# A nanobody against a YdhG-like domain-containing protein

The target is a YdhG-like domain-containing protein from Lactobacillaceae.

Target sequence: MPSRVKVTDTNDYINKAAIAAQPILSTLAQLITSELLDFTAKIKWNLPFYEHDKQYVSIAAYQAHVSLSISADLDDATLTAAKTAGYATGQKRLNIGLDQPVPVALVRQVLQLIA

Starting nanobody, numbered sequentially rather than by an antibody scheme: QVQLVESGGGLVQAGDSLRLSCAASGRIFRGTIMAWFRQAPGKEREFVAAIITSNDYTYYADSVRGRFTISKDNAKNTVNLRMNSLKSEDTAIYYCAAIVPRPVSSNTNGPYDVYWGQGTQVTVSS

Computed backbone of the complex, before any changes:
Amino acid sequence: MPSRVKVTDTNDYINKAAIAAQPILSTLAQLITSELLDFTAKIKWNLPFYEHDKQYVSIAAYQAHVSLSISADLDDATLTAAKTAGYATGQKRLNIGLDQPVPVALVRQVLQLIA
Amino acid sequence: QVQLVESGGGLVQAGDSLRLSCAASGRIFRGTIMAWFRQAPGKEREFVAAIITSNDYTYYADSVRGRFTISKDNAKNTVNLRMNSLKSEDTAIYYCAAIVPRPVSSNTNGPYDVYWGQGTQVTVSS
């Protein structure tokens, strides 16, 4: 019977993630803690979450990308910036391919939507 | 296949600098990420630094940012880690890794293969 490996904190999540995702995850965690000073890190649904009041951001590694997900919809300016820079999005998330740079300015823009 | 050989480890004192090199056999393919990881006794292997070979974008773990620098030398087919202001907490076996995207026609699992070197010991004494 398969089971998921429980992680205890963000660092544990990163260390257990696919090797190719670890640089991106580490960079995103650093940006979140530097931009969202009053957010508290915890593990929810076996993923890193950072929460303050009703706002949250989470990071997750998938087979081909890492997602940065927030509690608010991305606005039109952010969606346009992501498309122009070559990064995929969903309604509340920015995806970073495993072979793409972390787009620091774009990540900061996304995080400011919930700041 | 990619073979990786690390060199440059040794015993140094806190505050010293050290330069690790990683020589890769054969060509580094477009889109390869070259990285350094480390493992201290009794701990899991952890990410230290990485460079995307196609555009020279670099990544650093928070614990080494501002002290370590990753760079590549295409002519020598090497990746280097310059480590400044070493601390006892930096004591570990340092591993070079090549993270290679799989060809589209590959039947293997996942989007990449990871190749590891044998490791080189760095010991930082107080």
């Amino acid at each position: 019977m398969p089971s998921r490996v429980k992680v205890t904190d963000t660092n544990d999540y990163i260390n257990k993630a696919a090797i190719a995702a670890q640089p991106i995850l580490s960079t995103l965690a650093q940006l979140i803690t530097s931009e969202l000073l009053d957010f508290t890190a915890k593990i929810k649904w076996n993923l890193p979450f950072y929460e303050h009041d009703k706002q949250y951001v989470s990071i997750a590694a998938y087979q081909a990308h890492v997602s940065l997900s927030i509690s608010a919809d991305l606005d039109d300016a952010t969606l346009t910036a992501a498309k122009t820079a070559g990064y995929a999005t969903g309604q509340k998330r920015l995806n970073i391919g495993l072979d793409q740079p972390v787009p620091v300015a774009l990540v900061r823009q996304v995080l400011q939507l919930i700041a | 296949q990619v073979q990786l050989v690390e060199s440059g480890g040794g015993l140094v004192q806190a505050g010293d600098s050290l330069r690790l090199s990683c020589a890769a056999s054969g060509r580094i393919f477009r889109g390869t990420i070259m990285a350094w990881f480390r493992q201290a006794p009794g701990k899991e292997r952890e990410f230290v630094a990485a460079i995307i070979t196609s555009n020279d974008y670099t990544y650093y773990a928070d614990s080494v940012r501002g002290r370590f620098t990753i760079s590549k030398d295409n002519a020598k087919n090497t990746v280097n880690l310059r480590m400044n202001s070493l601390k006892s907490e930096d004591t570990a076996i340092y591993y070079c890794a090549a993270i290679v995207p799989r060809p589209v026609s590959s039947n293997t699992n996942g989007p990449y293969d990871v190749y590891w070197g044998q490791g080189t010991q760095v010991t930082v004494s107080s």

All structures and binding effects here are computed, and would need experiments to confirm them.

## CDR3 and the target's loops

Is P111→T, in the binder's CDR3, predicted to improve or spoil binding relative to the starting design?

Result: It is predicted to improve it. The starting design has no reliably modelled position on the target, whereas this variant does, with T111 just brushing target Q63. So faint a contact hardly explains the gain, and removing proline's backbone constraint may matter more. This variant becomes the current lead.

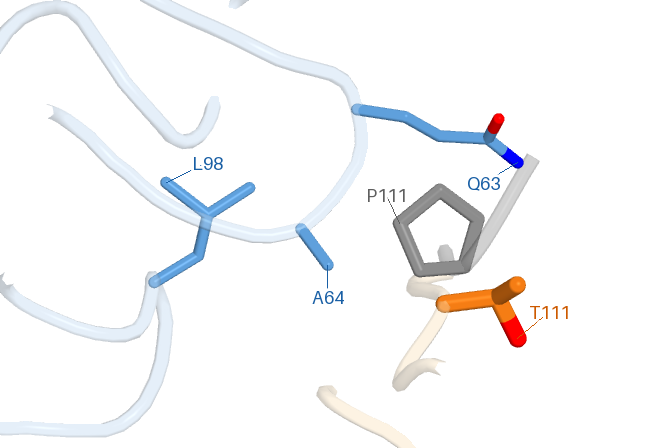
Binder P111→T near target Q63, A64 and L98, with the old side chain in gray, the new one in orange and target residues in blue. Here and below, any dashes link polar atoms that lie close in one sampled model; the description keeps to bonds found in a majority of the models.

Is the T111→D variant, at the same CDR3 position, a stronger or weaker binder than the current lead?

Result: Much weaker, by prediction. Threonine lightly touches target Q63, but with aspartate the binder can no longer be placed with confidence. Removing proline is evidently not sufficient, and a negative charge may be poorly tolerated here. The lead keeps T111.

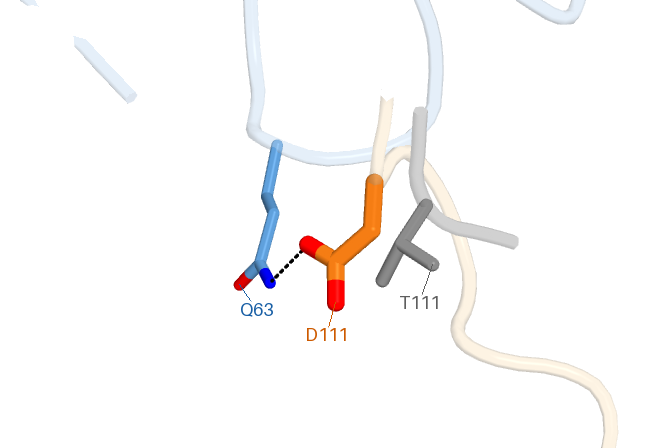
Binder T111→D beside target Q63.

Is P101→K, in the binder's CDR3, a gain or a loss for binding?

Result: A large predicted gain. The proline has no consistent contact with the target, while lysine forms a salt bridge with target D99. Its long, positively charged side chain probably supplies both the reach and the charge to pair with this acidic loop residue. K101 joins the lead.

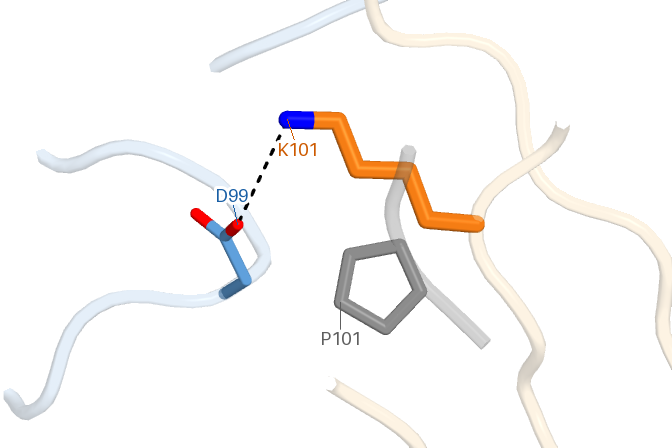
Binder P101→K beside target D99.

Does Y112→I, also in the binder's CDR3, tend to improve or spoil binding?

Result: It is expected to spoil it badly. Y112 rests against target A20 and L98 and hydrogen-bonds to the backbone of target D99. Isoleucine touches L98 and D99, but loses A20 and the hydrogen bond. The aromatic ring seems to span a gap between target helix and loop that the shorter side chain cannot.

The effects spread. Binder Y57 loses its contact with target P101 and its hydrogen bond to the target V102 backbone, and binder Y59 loses its bond to the target Q100 backbone. New packing of binder Y59 on target T27 and binder K101 on target D99 does not compensate. Y112 stays.

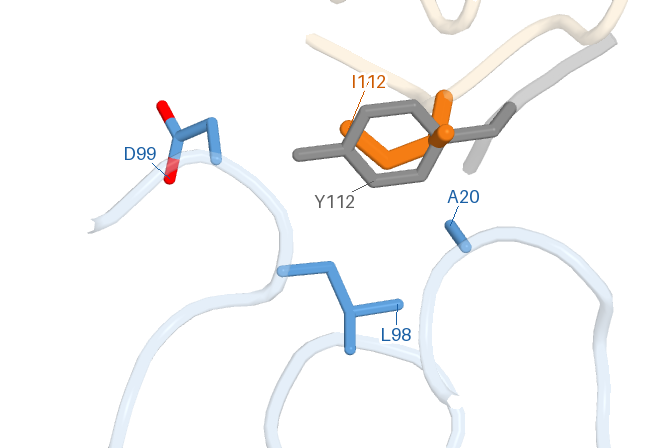
Binder Y112→I with target A20, L98 and D99.

## The helical surface around target I19 and P23

Does Y59→V, in the binder's CDR2, make a stronger or weaker binder than the current lead?

Result: A far weaker one, as modelled. Y59 lies against target P23 and I24 and hydrogen-bonds to the backbone of target Q100. With valine, no dependable pose emerges. Valine is hydrophobic, but it is probably too short to cover this surface and has no hydroxyl for the bond. The lead retains Y59.

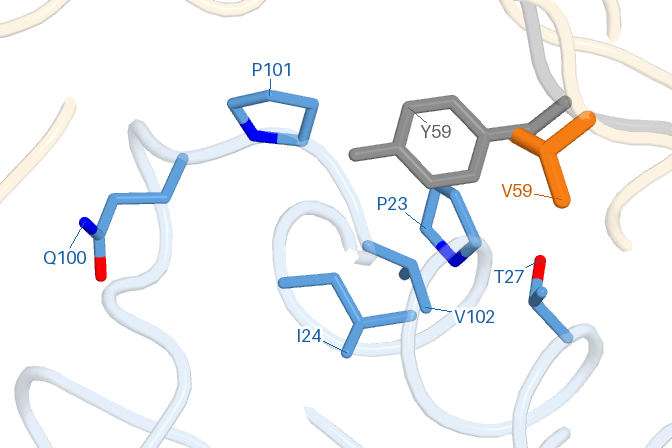
Binder Y59→V with target residues including P23, I24 and Q100.

Would V114→S, in the binder's CDR3, count as a gain or a loss?

Result: A large computed loss. V114 sits against target I19, whereas serine makes no lasting contact. The likely cost is the loss of a hydrophobic pairing, since a small polar side chain offers little to an isoleucine. V114 is kept.

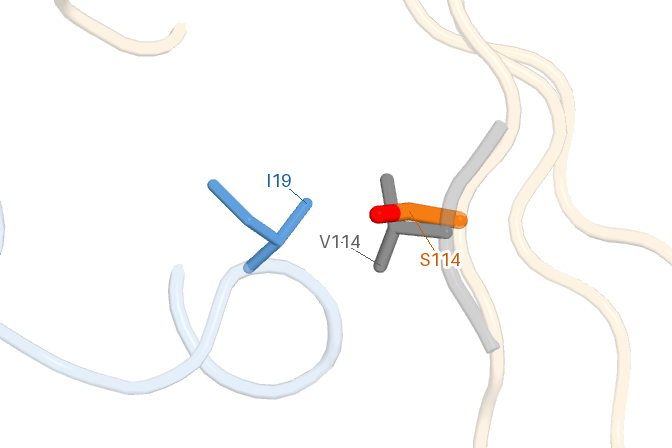
Binder V114→S beside target I19.

## CDR3 near target Q63 and CDR2 near target P101

Is G110→V, in the binder's CDR3, likely to improve or spoil binding?

Result: The prediction is an improvement. G110 only grazes target Q63 and A64, while V110 hydrogen-bonds to Q63 through its own backbone. Valine may help indirectly, by restricting a flexible stretch of loop to a shape that suits this bond. Binder Y112 loses its hydrogen bond to the target D99 backbone, which suggests that this bond is dispensable. V110 is carried forward.

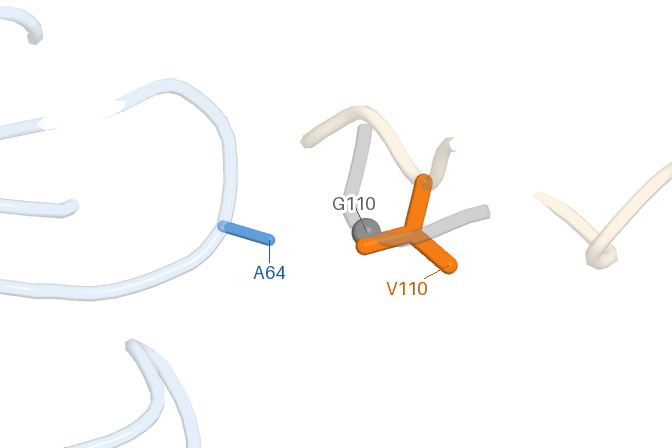
Binder G110→V beside target A64.

With N109→E, one step back along CDR3, is the binder stronger or weaker than the current lead?

Result: Neither, as the two are predicted to be about on par. Asparagine has no steady partner on the target, and glutamate finds none either, so the added charge apparently has little to act on. The lead keeps N109.

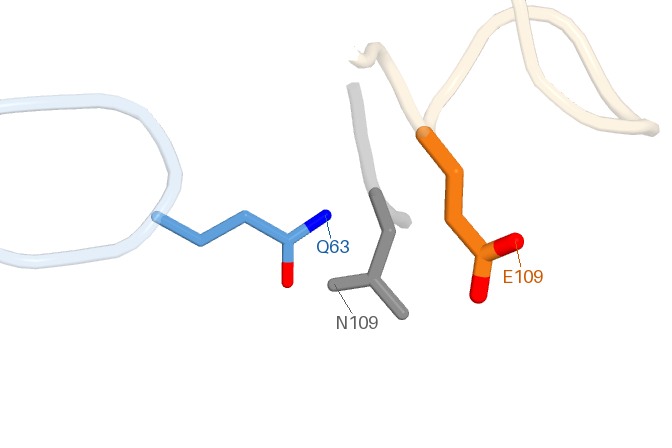
Binder N109→E near target Q63.

Is I52→L, in the binder's CDR2, a gain or a loss for binding?

Result: A predicted gain. Both side chains press against target P101, so the contacts do not explain the difference. Leucine has the same size as isoleucine but branches farther from the backbone, which might allow a more comfortable fit against the proline ring. L52 enters the lead.

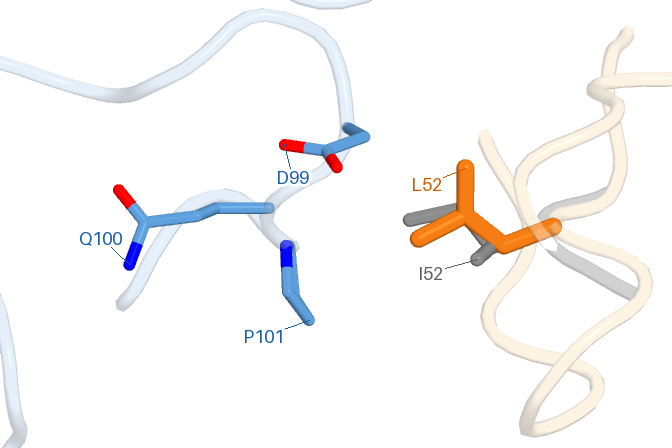
Binder I52→L with target D99, Q100 and P101.

With L52 now in place, does the binder's CDR3 mutation N109→E improve or spoil binding?

Result: It seems to do neither in the prediction. In this lead N109 skims target Q63, and glutamate gives up even that. The contact appears too marginal to matter, and the mutation is not adopted.

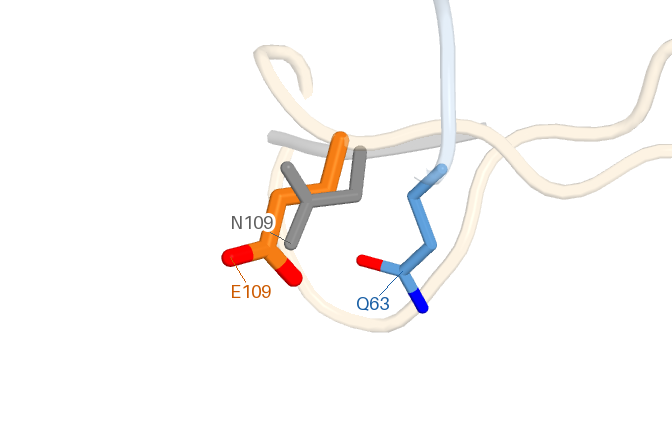
Binder N109→E, again shown with target Q63.

Is the Y57→F variant, altered in CDR2, a stronger or weaker binder than the current lead?

Result: About equal in computed strength. Y57 leans on target P101 and hydrogen-bonds to the backbone of target V102. Phenylalanine lacks the hydroxyl and loses that bond, but it packs against both residues, and binder Y59 also gains contact with V102. Either the bond contributes little or the extra packing offsets its loss. Y57 remains in the lead.

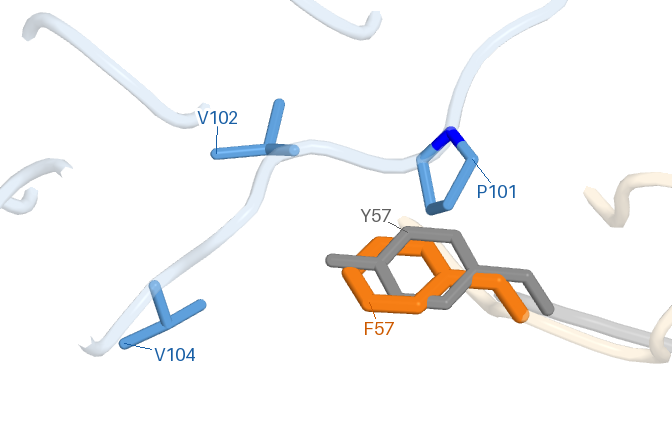
Binder Y57→F with target P101, V102 and V104.

Does Y59→E, in the binder's CDR2, bring a gain or a loss?

Result: A heavy predicted loss. Tyrosine covers target P23 and I24 and bonds to the target Q100 backbone, while the glutamate variant cannot be positioned reliably. A carboxylate is probably a poor match for that nonpolar patch. Since valine also fares badly, hydrophobicity alone seems insufficient, and the site may need tyrosine's ring, its hydroxyl or both. Y59 stays.

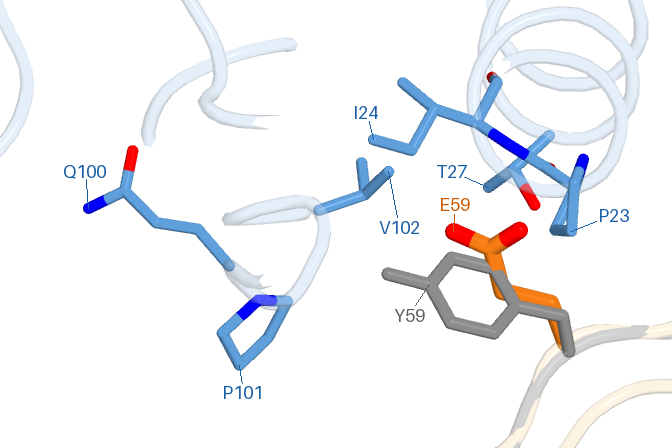
Binder Y59→E, with the variant laid onto the earlier design's pose, near target residues including P23, I24 and Q100.

Would Y57→W, in the binder's CDR2, improve or spoil binding?

Result: It is predicted to spoil it. Tryptophan keeps the contact with target P101 and reaches target V104, but loses the hydrogen bond to the target V102 backbone. Phenylalanine loses that bond without evident harm, so the likelier problem is the bulkier ring, which does not settle against V102 as phenylalanine does. The lead is unchanged.

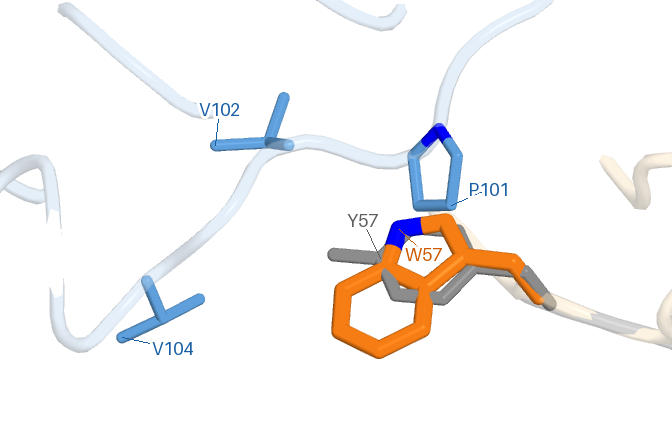
Binder Y57→W with target P101, V102 and V104.

## CDR1 and the binder residues facing target A20 and P23

Does G31→I, in the binder's CDR1, give a stronger or weaker binder than the current lead?

Result: A stronger one, as computed. Neither glycine nor isoleucine stays in contact with the target, so direct contacts offer no explanation. An effect on the shape or flexibility of CDR1 is possible. I31 is added to the lead.

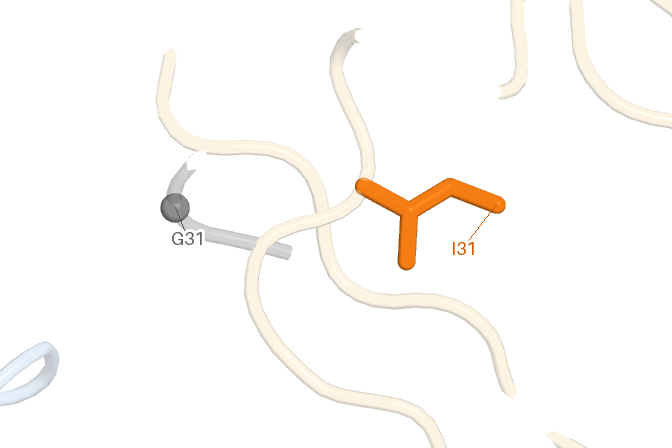
Binder G31→I, with the old binder laid onto the new pose and no target residue close enough to draw.

Is Y112→V, in the binder's CDR3, a gain or a loss for binding?

Result: A large loss is expected. Y112 bridges target A20 and L98, while valine reaches only L98. Elsewhere, binder L52 parts from target D99, binder Y59 parts from target I24, and binder Y57 loses its bond to the target V102 backbone.

Binder F37 gains contact with target Q22, and binder Y59 with target V102, without making up the difference. As with isoleucine, a short branched side chain here appears to let the wider interface shift. Y112 is retained.

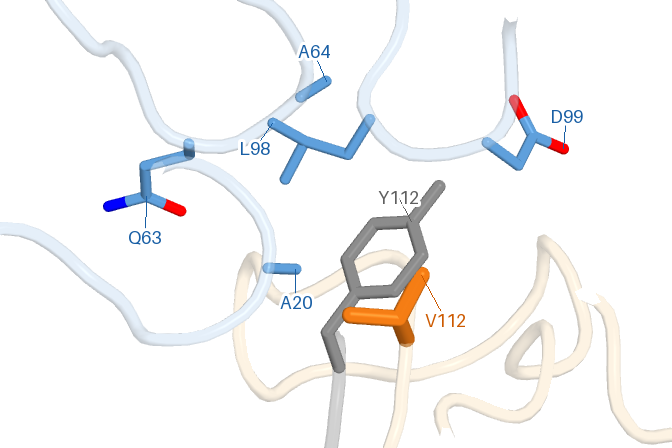
Binder Y112→V with target residues including A20, L98 and D99.

Does Y112→R, at the same binder position, tend to improve or spoil binding?

Result: It spoils predicted binding, though less severely than valine does. Arginine keeps the contact with target L98 and adds a salt bridge to target D99, but it misses target A20, and binder L52 loses its packing against D99. Its length and charge may recover part of what tyrosine provides. All three replacements lose A20, which points to the value of a ring that spans A20 and L98. The lead keeps Y112.

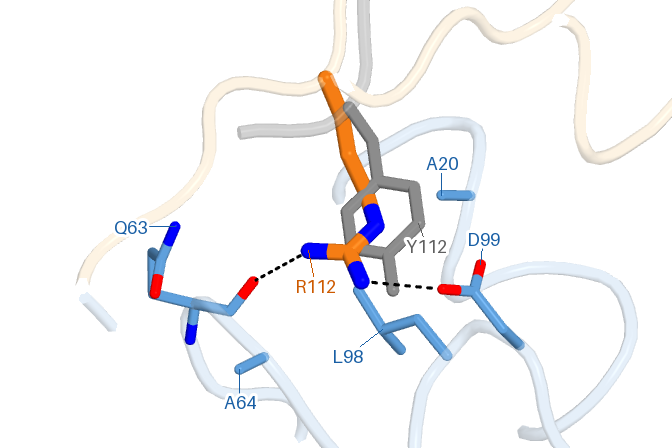
Binder Y112→R with target residues including A20, L98 and D99.

Is the A50→P variant, altered in CDR2, a stronger or weaker binder than the current lead?

Result: Much weaker, according to the prediction. Both residues touch target P23, and the lost contacts lie in the binder's framework. Binder E44 loses its salt bridge with target K16, while the backbone of binder Y60 and binder R65 each lose a hydrogen bond to target Q30. Proline restricts the backbone and lacks an amide hydrogen, so it may distort the strand and change how the framework meets the target. A50 stays.

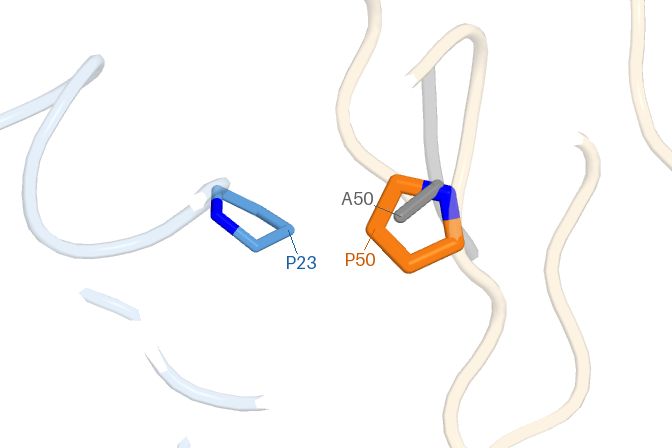
Binder A50→P beside target P23.

## The whole interface

The best design overall carries G31→I + I52→L + P101→K + G110→V + P111→T. It is predicted to bind far better than the starting design, and its interface is modelled with confidence.

Final sequence: QVQLVESGGGLVQAGDSLRLSCAASGRIFRITIMAWFRQAPGKEREFVAAILTSNDYTYYADSVRGRFTISKDNAKNTVNLRMNSLKSEDTAIYYCAAIVKRPVSSNTNVTYDVYWGQGTQVTVSS

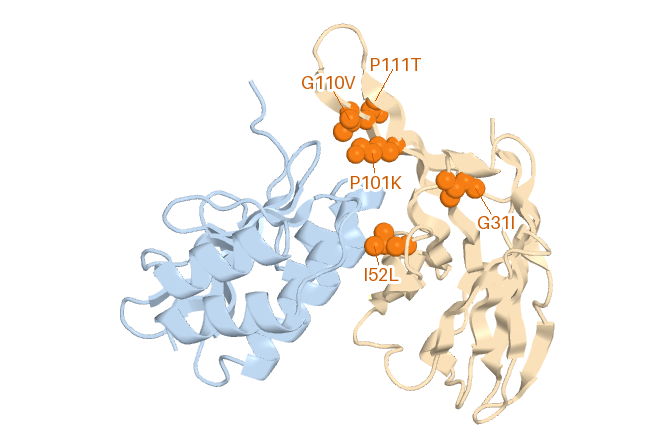
The final complex, with the target in pale blue, the binder in pale orange and the side chains that differ from the start as orange spheres.

The predictions favor a binder that covers the target's helical surface with nonpolar side chains. Binder F37, I99, V114 and W116 gather around target I19, while binder F47, A50 and Y59 meet target P23. Two binder tyrosines link this surface to the neighboring target loop: Y59 joins P23 and I24 to Q100, and Y112 joins A20 to L98.

Along that loop, the predictions favor lysine at binder position 101 to pair with target D99. Against target P101, they favor leucine at binder position 52 and tyrosine or phenylalanine at 57. Binder V110, T111 and I31 are also preferred, possibly for their effects on loop shape, while asparagine and glutamate do about equally well at binder position 109.

The binder changes to avoid, on these predictions, are short branched or charged replacements for Y59 and Y112, a small polar residue at 114, aspartate at 111, tryptophan at 57 and proline at 50.